A nanobody against a bacterial heme-binding protein

The surface that the nanobody covered on this bacterial heme-binding protein was made of helical stretches and neighbouring loops, with aliphatic side chains lying among charged ones and exposed backbone. Every structure and binding outcome described here was computed, and none was measured.

Target sequence: MASGLTLERVEQCLQQGKAEAQRLGVEAAIVVVDAAGHLMGALRFAEALWVTPQIAQAKATTAVAFRASTAELETRWQERPMFANSVLNLSPGQFVVGKGAVPIVMDGTVVGAVGVSGGIPADLDHTIAEAAVA

Starting nanobody, numbered sequentially along the chain: QVQLVESGGGLVQPGGSLRLSCAASGSTSGIKILGWYRQAPGEQRESVASMSRKGGPYYADSVKGRFTISRDNAKNTVALQMNSLKPEDTAVYYCHAVSRSSGLTPEYWGQGTQVTVSS

Computed backbone of the complex, before any changes:
């Protein structure tokens, strides 16, 4: 496969996520990372806390590292809290397990992820991330 | 300080309807989000529906199409219309509020109202 995560796709994901955050009234941060977990783009609503983009990026990094949404990872690891805590400590600040990140899949391959933070409950972050990758 | 009082719970047959209501009082001008959570015996509390002051509704997938949240900002109330109720909707339903106050985002909970769906 020659295809990868293009800037055009990143912009599309950010705009789709922005639209859903606006619909829900969520002051969110939305971050897109590539398959290696490197930042490709981000936006922050003006009222989002300054830490919110960092959380969104860490959620996105987690989703690409494990090739699963962070909502799915919460469920998968709820009976394994010692394992989940060990994963978070592999690289301080790089991973956050909490709803709000969804992989970007192209032709059956994870090419990146969208991470979202700022909603209460965190289900809102997941909803925004799903809309972003749609 | 925000106080939340729920009403409208009860016993209903499968397929029936209930309307929950929650009134917020106290320092209500800072309330950003009002919504509903539920907790079934032995389960974790889960979000059901929520609505910000300015935005449209959020619904959990399990209730989408059956439940409708509405909010009256002038009266600081939120309601949950629950139609086509199923036994798995049986839970204590809690009103939930998120406020903004002086760099903090405090959360408030009601005492809960029981909803039971059974024959």
């Amino acid at each position: 496969m020659a295809s990868g995560l293009t800037l055009e796709r990143v912009e599309q994901c950010l705009q789709q996520g922005k639209a859903e955050a606006q619909r829900l009234g969520v002051e969110a941060a939305i971050v897109v990372v590539d398959a290696a977990g490197h930042l490709m783009g981000a936006l922050r609503f003006a009222e989002a806390l300054w830490v919110t983009p960092q959380i969104a990026q860490a959620k996105a990094t987690t989703a690409v590292a494990f090739r699963a949404s962070t909502a799915e990872l919460e469920t998968r690891w709820q009976e394994r809290p010692m394992f989940a805590n060990s994963v978070l400590n592999l690289s301080p600040g790089q991973f956050v397990v909490g709803k709000g990140a969804v992989p970007i899949v192209m032709d059956g391959t994870v090419v990146g992820a969208v991470g979202v933070s700022g909603g209460i409950p965190a289900d809102l972050d997941h909803t925004i991330a799903e809309a972003a990758v749609a | 300080q925000v106080q939340l009082v729920e009403s409208g719970g009860g016993l209903v047959q499968p397929g029936g309807s209930l309307r929950l209501s929650c009134a917020a009082s106290g320092s209500t001008s800072g309330i950003k989000i009002l919504g509903w959570y539920r907790q079934a015996p032995g389960e974790q509390r889960e979000s059901v529906a929520s609505m910000s002051r300015k935005g449209g509704p959020y619904y959990a997938d399990s209730v989408k199409g059956r439940f409708t949240i509405s909010r009256d900002n002038a009266k600081n109330t939120v309601a949950l219309q629950m139609n086509s109720l199923k036994p798995e909707d049986t839970a204590v339903y809690y009103c939930h509020a998120v406020s903004r106050s002086s760099g903090l985002t405090p959360e408030y909970w009601g005492q809960g109202t029981q909803v039971t769906v059974s024959s």

At the start, the binder's CDR2 lay against the target's helical residues Arg23, Leu24, Asp123 and Leu124. Ile33 of CDR1 and Val98 of CDR3 rested on the target's loop residue Ile120, framework Ser47 met the adjacent Pro121, and Arg100 of CDR3 formed a salt bridge with the target's Glu47. Each trial made one mutation in the reference, the best design up to that point.

The first trial made Gly30→Ser in CDR1, where the glycine had no lasting contact with the target. Predicted binding moved in neither direction. The serine made no lasting contact either, and a small polar group so far from the target presumably had little to influence.

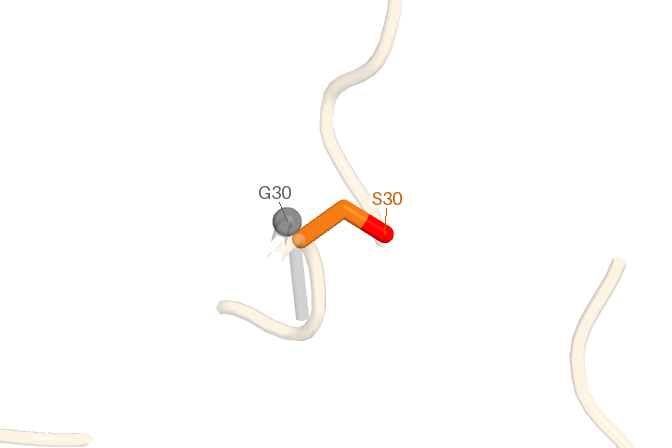
Gly30→Ser, with no target residue near enough to draw; in the close-ups the old side chain is gray, the new one orange and target residues blue. In every panel, a dashed line is a polar contact in that particular model; some don't hold up in repeat predictions, and the text doesn't count them.

Tyr58→Leu changed a CDR2 residue that hydrogen-bonded to the target's Asp123 and lay against both Asp123 and Leu124. With this mutation, the binder was predicted to hold the target far less firmly. No reliable bound arrangement emerged. Leucine is hydrophobic, but it has neither a flat ring nor a hydrogen-bonding group, so it probably could not cover this partly polar helical surface as tyrosine had.

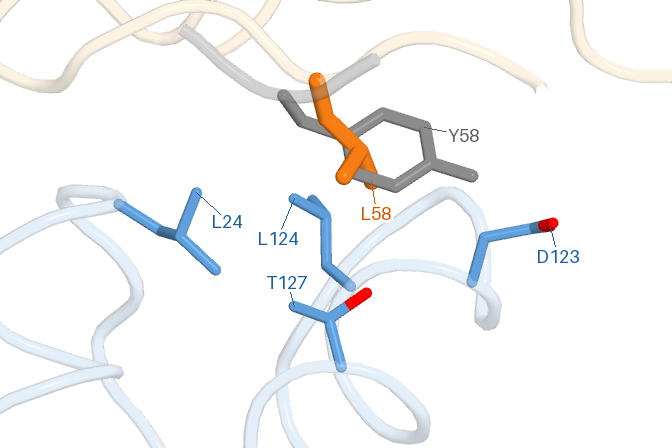
Tyr58→Leu with target residues Leu24, Asp123, Leu124 and Thr127.

Gly56→Ile replaced a CDR2 glycine whose backbone was hydrogen-bonded to the backbone of the target's Arg23. The mutation left the modelled binder much less sticky toward the target, and its placement became uncertain. Glycine permits close approach and backbone angles that other residues adopt with difficulty, and isoleucine may have denied the loop either.

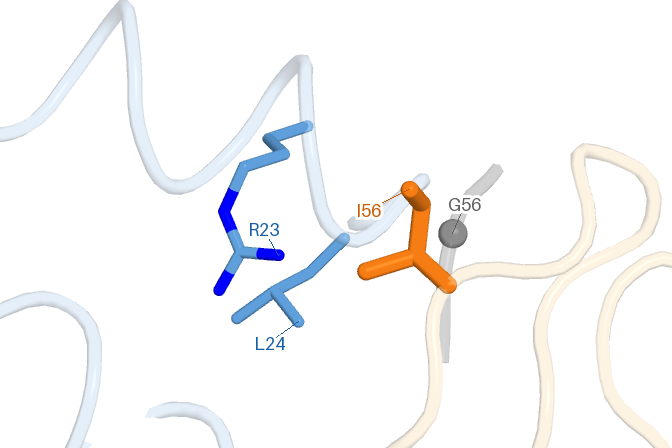
Gly56→Ile with target residues Arg23 and Leu24.

Gly56→Met put a different side chain on the same backbone partner of Arg23. This binder was expected to bind far less avidly than the reference, and it too lacked a dependable pose. Methionine is unbranched and flexible, which suggested that the difficulty lay in adding bulk or losing glycine's freedom, more than in isoleucine's particular shape.

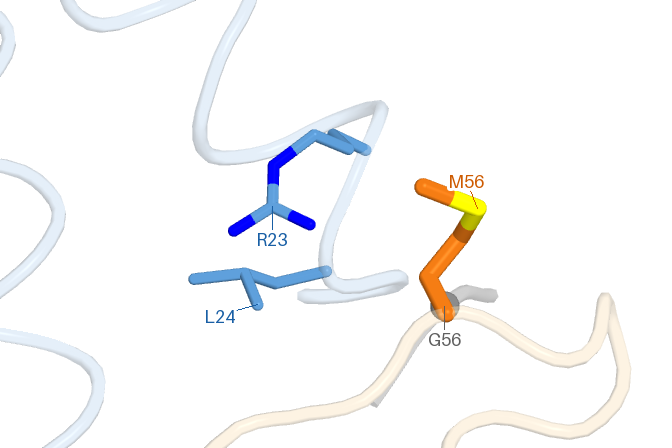
Gly56→Met with target residues Arg23 and Leu24.

Ile33→Asn exchanged a hydrophobic CDR1 side chain, packed against the target's Ile120, for a polar one. The result was a gain in predicted binding, and the variant became the reference. Asn33 only brushed Ile120 and Leu124 of the target, so the contacts did not explain the gain. An amide may simply have been easier to accommodate here than a branched hydrocarbon.

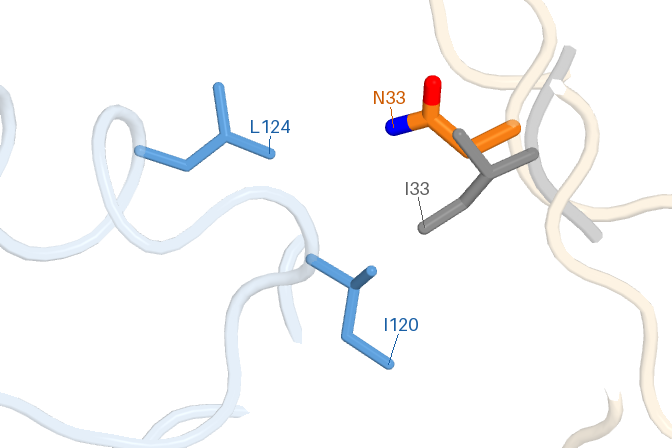
Ile33→Asn with target residues Ile120 and Leu124.

Gly55→Tyr introduced a ring at a CDR2 position that had lightly touched the target's Arg23, Leu24 and Gly25. Predicted binding went sharply downward, and the binder could not be placed with confidence. Like its neighbour, Gly55 probably served the shape of the loop, or sat too near the target to admit a large side chain.

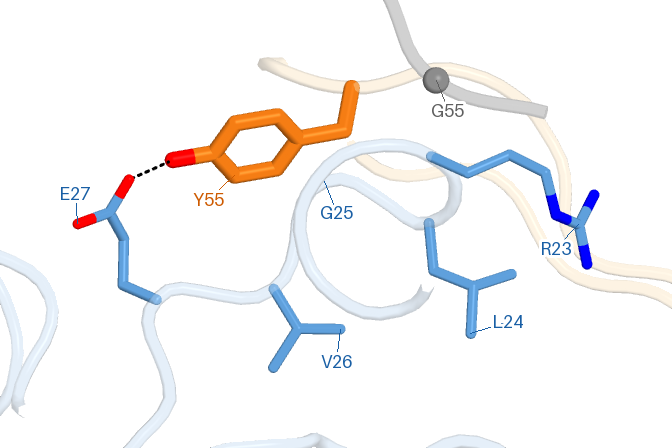
Gly55→Tyr with target residues Arg23, Leu24, Gly25, Val26 and Glu27.

Pro57→Phe altered the next part of CDR2, where the proline's backbone hydrogen-bonded to the target's Arg23. In the prediction, the binder held the target much less firmly. Phe57 kept that bond, but the binder's Ser52 lost its hydrogen bond to the backbone of Leu24, and Gly56 lost its own to the backbone of Arg23. The large ring seemed to have disturbed the seating of the loop without supplying anything in return.

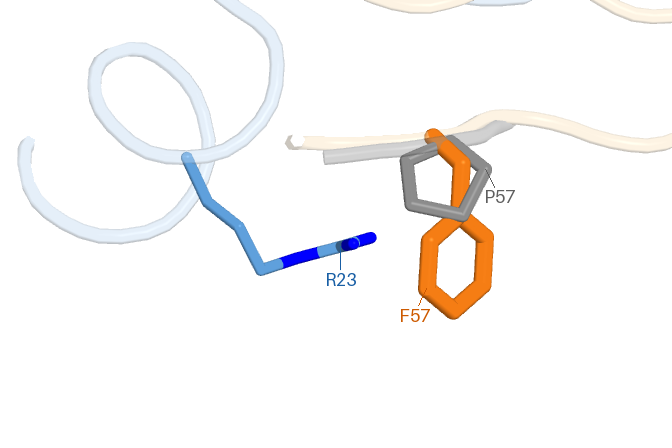
Pro57→Phe with target residue Arg23.

Lys32→Gln removed a positive charge from CDR1, where the lysine had just grazed the target's Glu27. The modelled binder was about as sticky as before, and the reference was kept. Glutamine made no persistent contact. Opposite charges that meet only fleetingly in water often contribute little, and that was probably the case here.

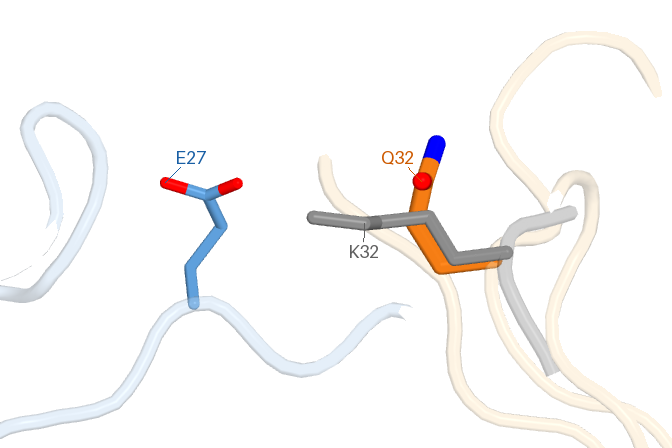
Lys32→Gln with target residue Glu27.

Asn33→Pro returned to the CDR1 residue in light contact with the target's Ile120 and Leu124. The variant was expected to bind far less avidly than the reference, and no trustworthy pose was found. Proline lacks a backbone NH and restricts the chain, so it may have distorted the end of CDR1 in a way that neither isoleucine nor asparagine did.

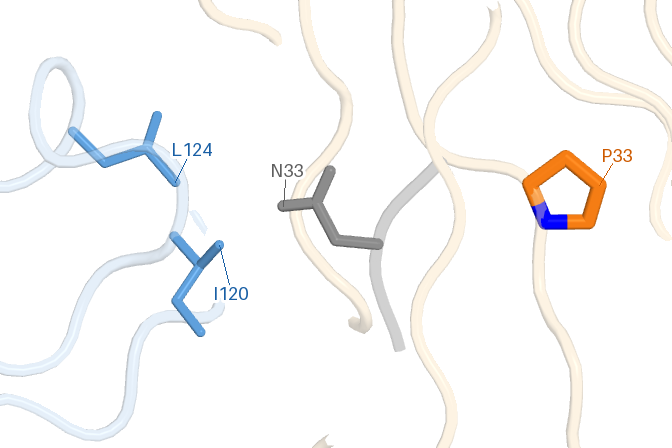
Asn33→Pro, laid onto the earlier design's pose, with target residues Ile120 and Leu124.

Pro57→Ala put a methyl group at the position whose backbone bonded to the target's Arg23. The computed result was a gain over the reference, and the mutation was carried forward alongside Asn33. Ala57 kept the bond to Arg23 while its surroundings rearranged. The binder's Ser52 moved its hydrogen bond from the backbone of Leu24 to that of Arg23 and packed against Leu24, Asn33 gained a hydrogen bond to the Leu24 backbone, and Gly56 gave up its bond to Arg23.

Phenylalanine had also removed the proline ring and broken the same original bonds, but nothing had replaced them. The inference was that the loop needed both freedom from proline and a small side chain to settle into its new position.

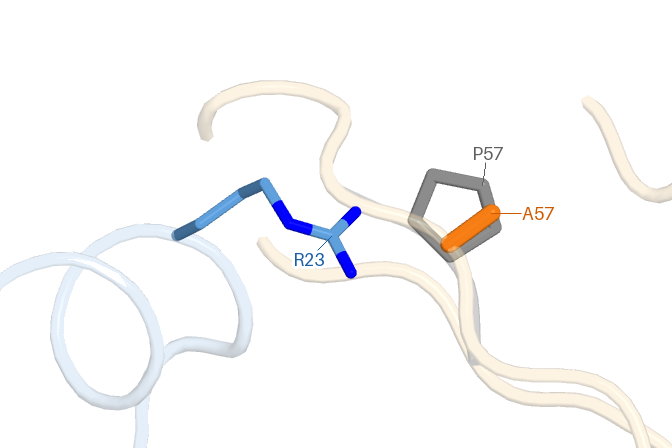
Pro57→Ala with target residue Arg23.

Tyr58→Trp enlarged the aromatic residue that lay on the target's Asp123 and Leu124 and hydrogen-bonded to Asp123. Predicted binding moved upward, and this variant became the reference. Trp58 retained the packing and reached the target's Thr127, which it both touched and hydrogen-bonded. It no longer bonded to Asp123, but the binder's Ser47 now did. Taken with the leucine result, this suggested that the helix favored a broad aromatic face with a polar group at its edge.

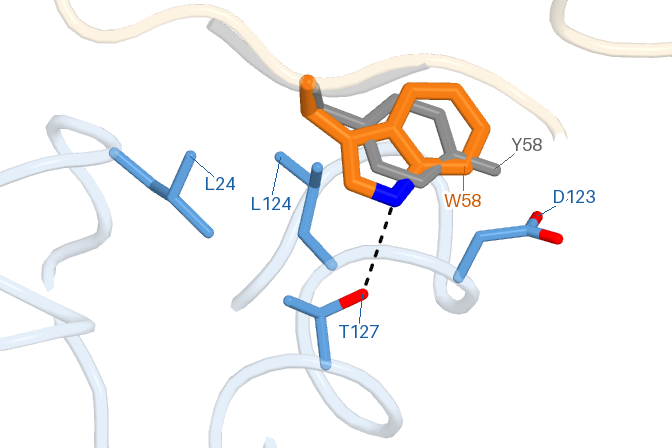
Tyr58→Trp with target residues Leu24, Asp123, Leu124 and Thr127.

Ser52→Asp placed a charge in CDR2, where the serine hydrogen-bonded to the backbone of the target's Arg23 and rested against Leu24. The binder was predicted to hold the target far less firmly. Asp52 lay against Leu24 and Gly25 without making the serine's bond, and the binder's Asn33 lost its bond to the Leu24 backbone. A serine hydroxyl can donate a hydrogen bond to a backbone carbonyl, whereas a carboxylate cannot and is costly to shield from water, which probably accounted for the loss.

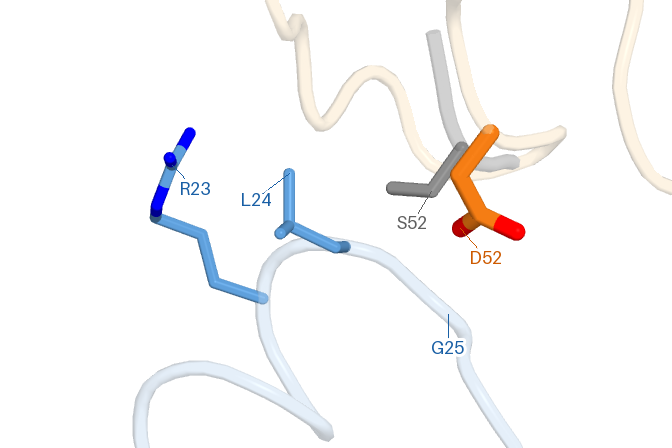
Ser52→Asp with target residues Arg23, Leu24 and Gly25.

Gly56→Leu tested the glycine in the rearranged loop, where it now only skimmed the target's Arg23 and Leu24. The mutation made the modelled binder much less sticky, with no settled pose. Leucine thus behaved like isoleucine and methionine, even though the glycine's hydrogen bond had already gone. Its value therefore seemed to lie in its size or backbone freedom.

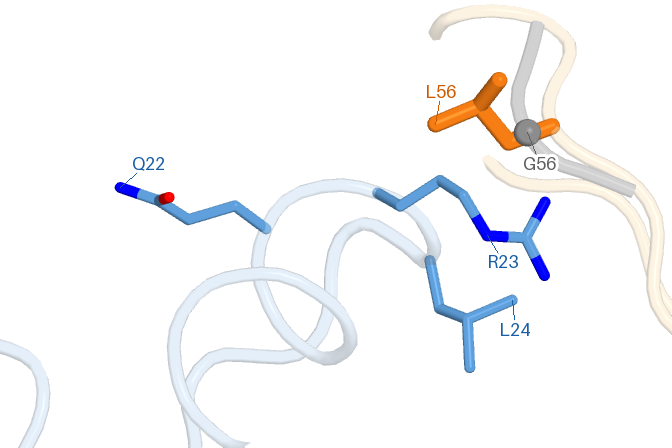
Gly56→Leu with target residues Gln22, Arg23 and Leu24.

Glu107→Asn shortened and neutralized a CDR3 side chain that lay against the target's Ile120. This binder was expected to bind less avidly than the reference. Asn107 scarcely reached Ile120. The methylene groups of glutamate can pack against a hydrophobic neighbour, so lost length was a plausible cause, although the trial did not separate it from lost charge.

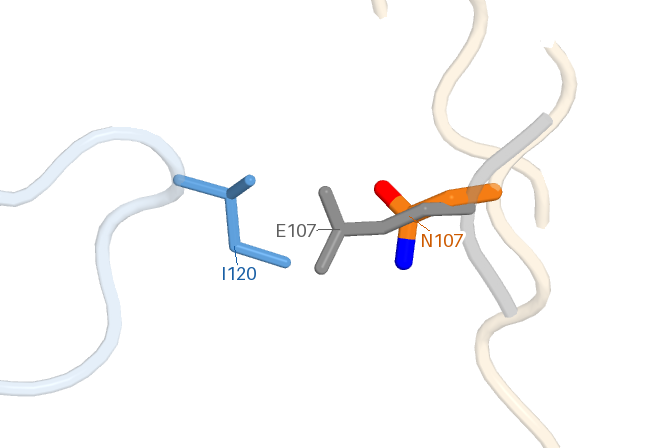
Glu107→Asn with target residue Ile120.

Val98→Met lengthened another CDR3 residue in contact with the target's Ile120. The outcome was a loss in predicted binding relative to the reference. Met98 still packed against Ile120, but elsewhere the binder's Ser47 lost its hydrogen bond to Asp123. The longer side chain may have nudged the binder out of position where compact valine had fitted.

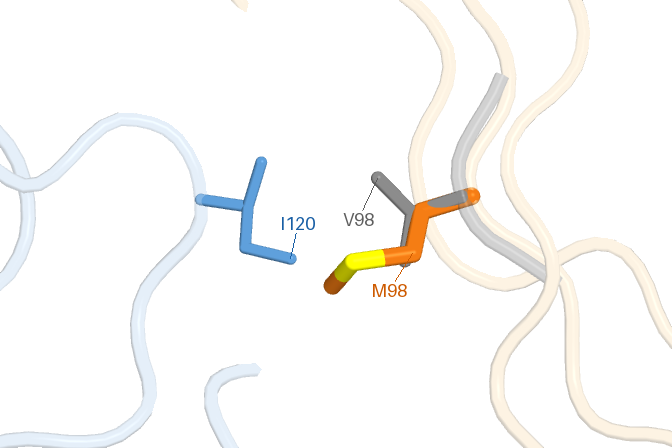
Val98→Met with target residue Ile120.

The best design overall was the reference reached with Tyr58→Trp, which also carried Ile33→Asn and Pro57→Ala. It was predicted to bind far better than the starting nanobody, and its interface was modelled with confidence.

Final sequence: QVQLVESGGGLVQPGGSLRLSCAASGSTSGIKNLGWYRQAPGEQRESVASMSRKGGAWYADSVKGRFTISRDNAKNTVALQMNSLKPEDTAVYYCHAVSRSSGLTPEYWGQGTQVTVSS

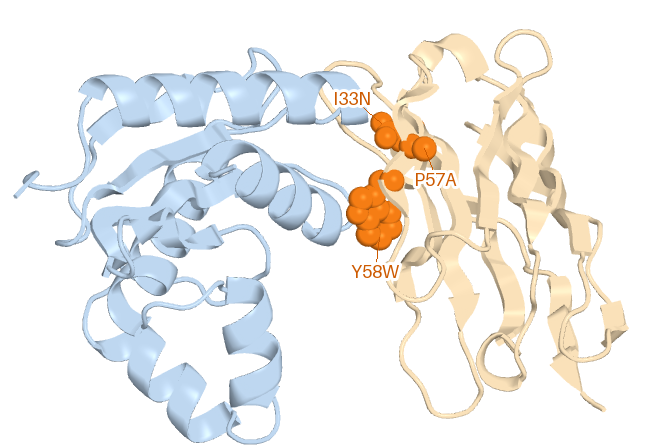
The whole final complex, with the target pale blue, the binder pale orange and the side chains that differ from the start as orange spheres.

The predictions favored a binder that met the target's Arg23 and Leu24 with small residues and hydrogen bonds, supplied by the side chains of Asn33 and Ser52 and the backbone of Ala57, with glycines kept at binder positions 55 and 56. On the target helix bearing Asp123, Leu124 and Thr127, they favored a large aromatic residue able to hydrogen-bond, best provided by Trp58, with Ser47 bonding to Asp123. The target's Ile120 was best served by compact Val98 and the reach of Glu107. The binder's Tyr37 and Ser47 covered Pro121, and Arg100 paired with the target's Glu47, though these residues were never varied.

Binder positions 30 and 32 tolerated the polar replacements tried. The predictions argued most strongly against bulky side chains at positions 55 to 57, aspartate at 52, proline at 33 and loss of the aromatic ring at 58, and less strongly against a longer residue at 98 or a shorter, neutral one at 107.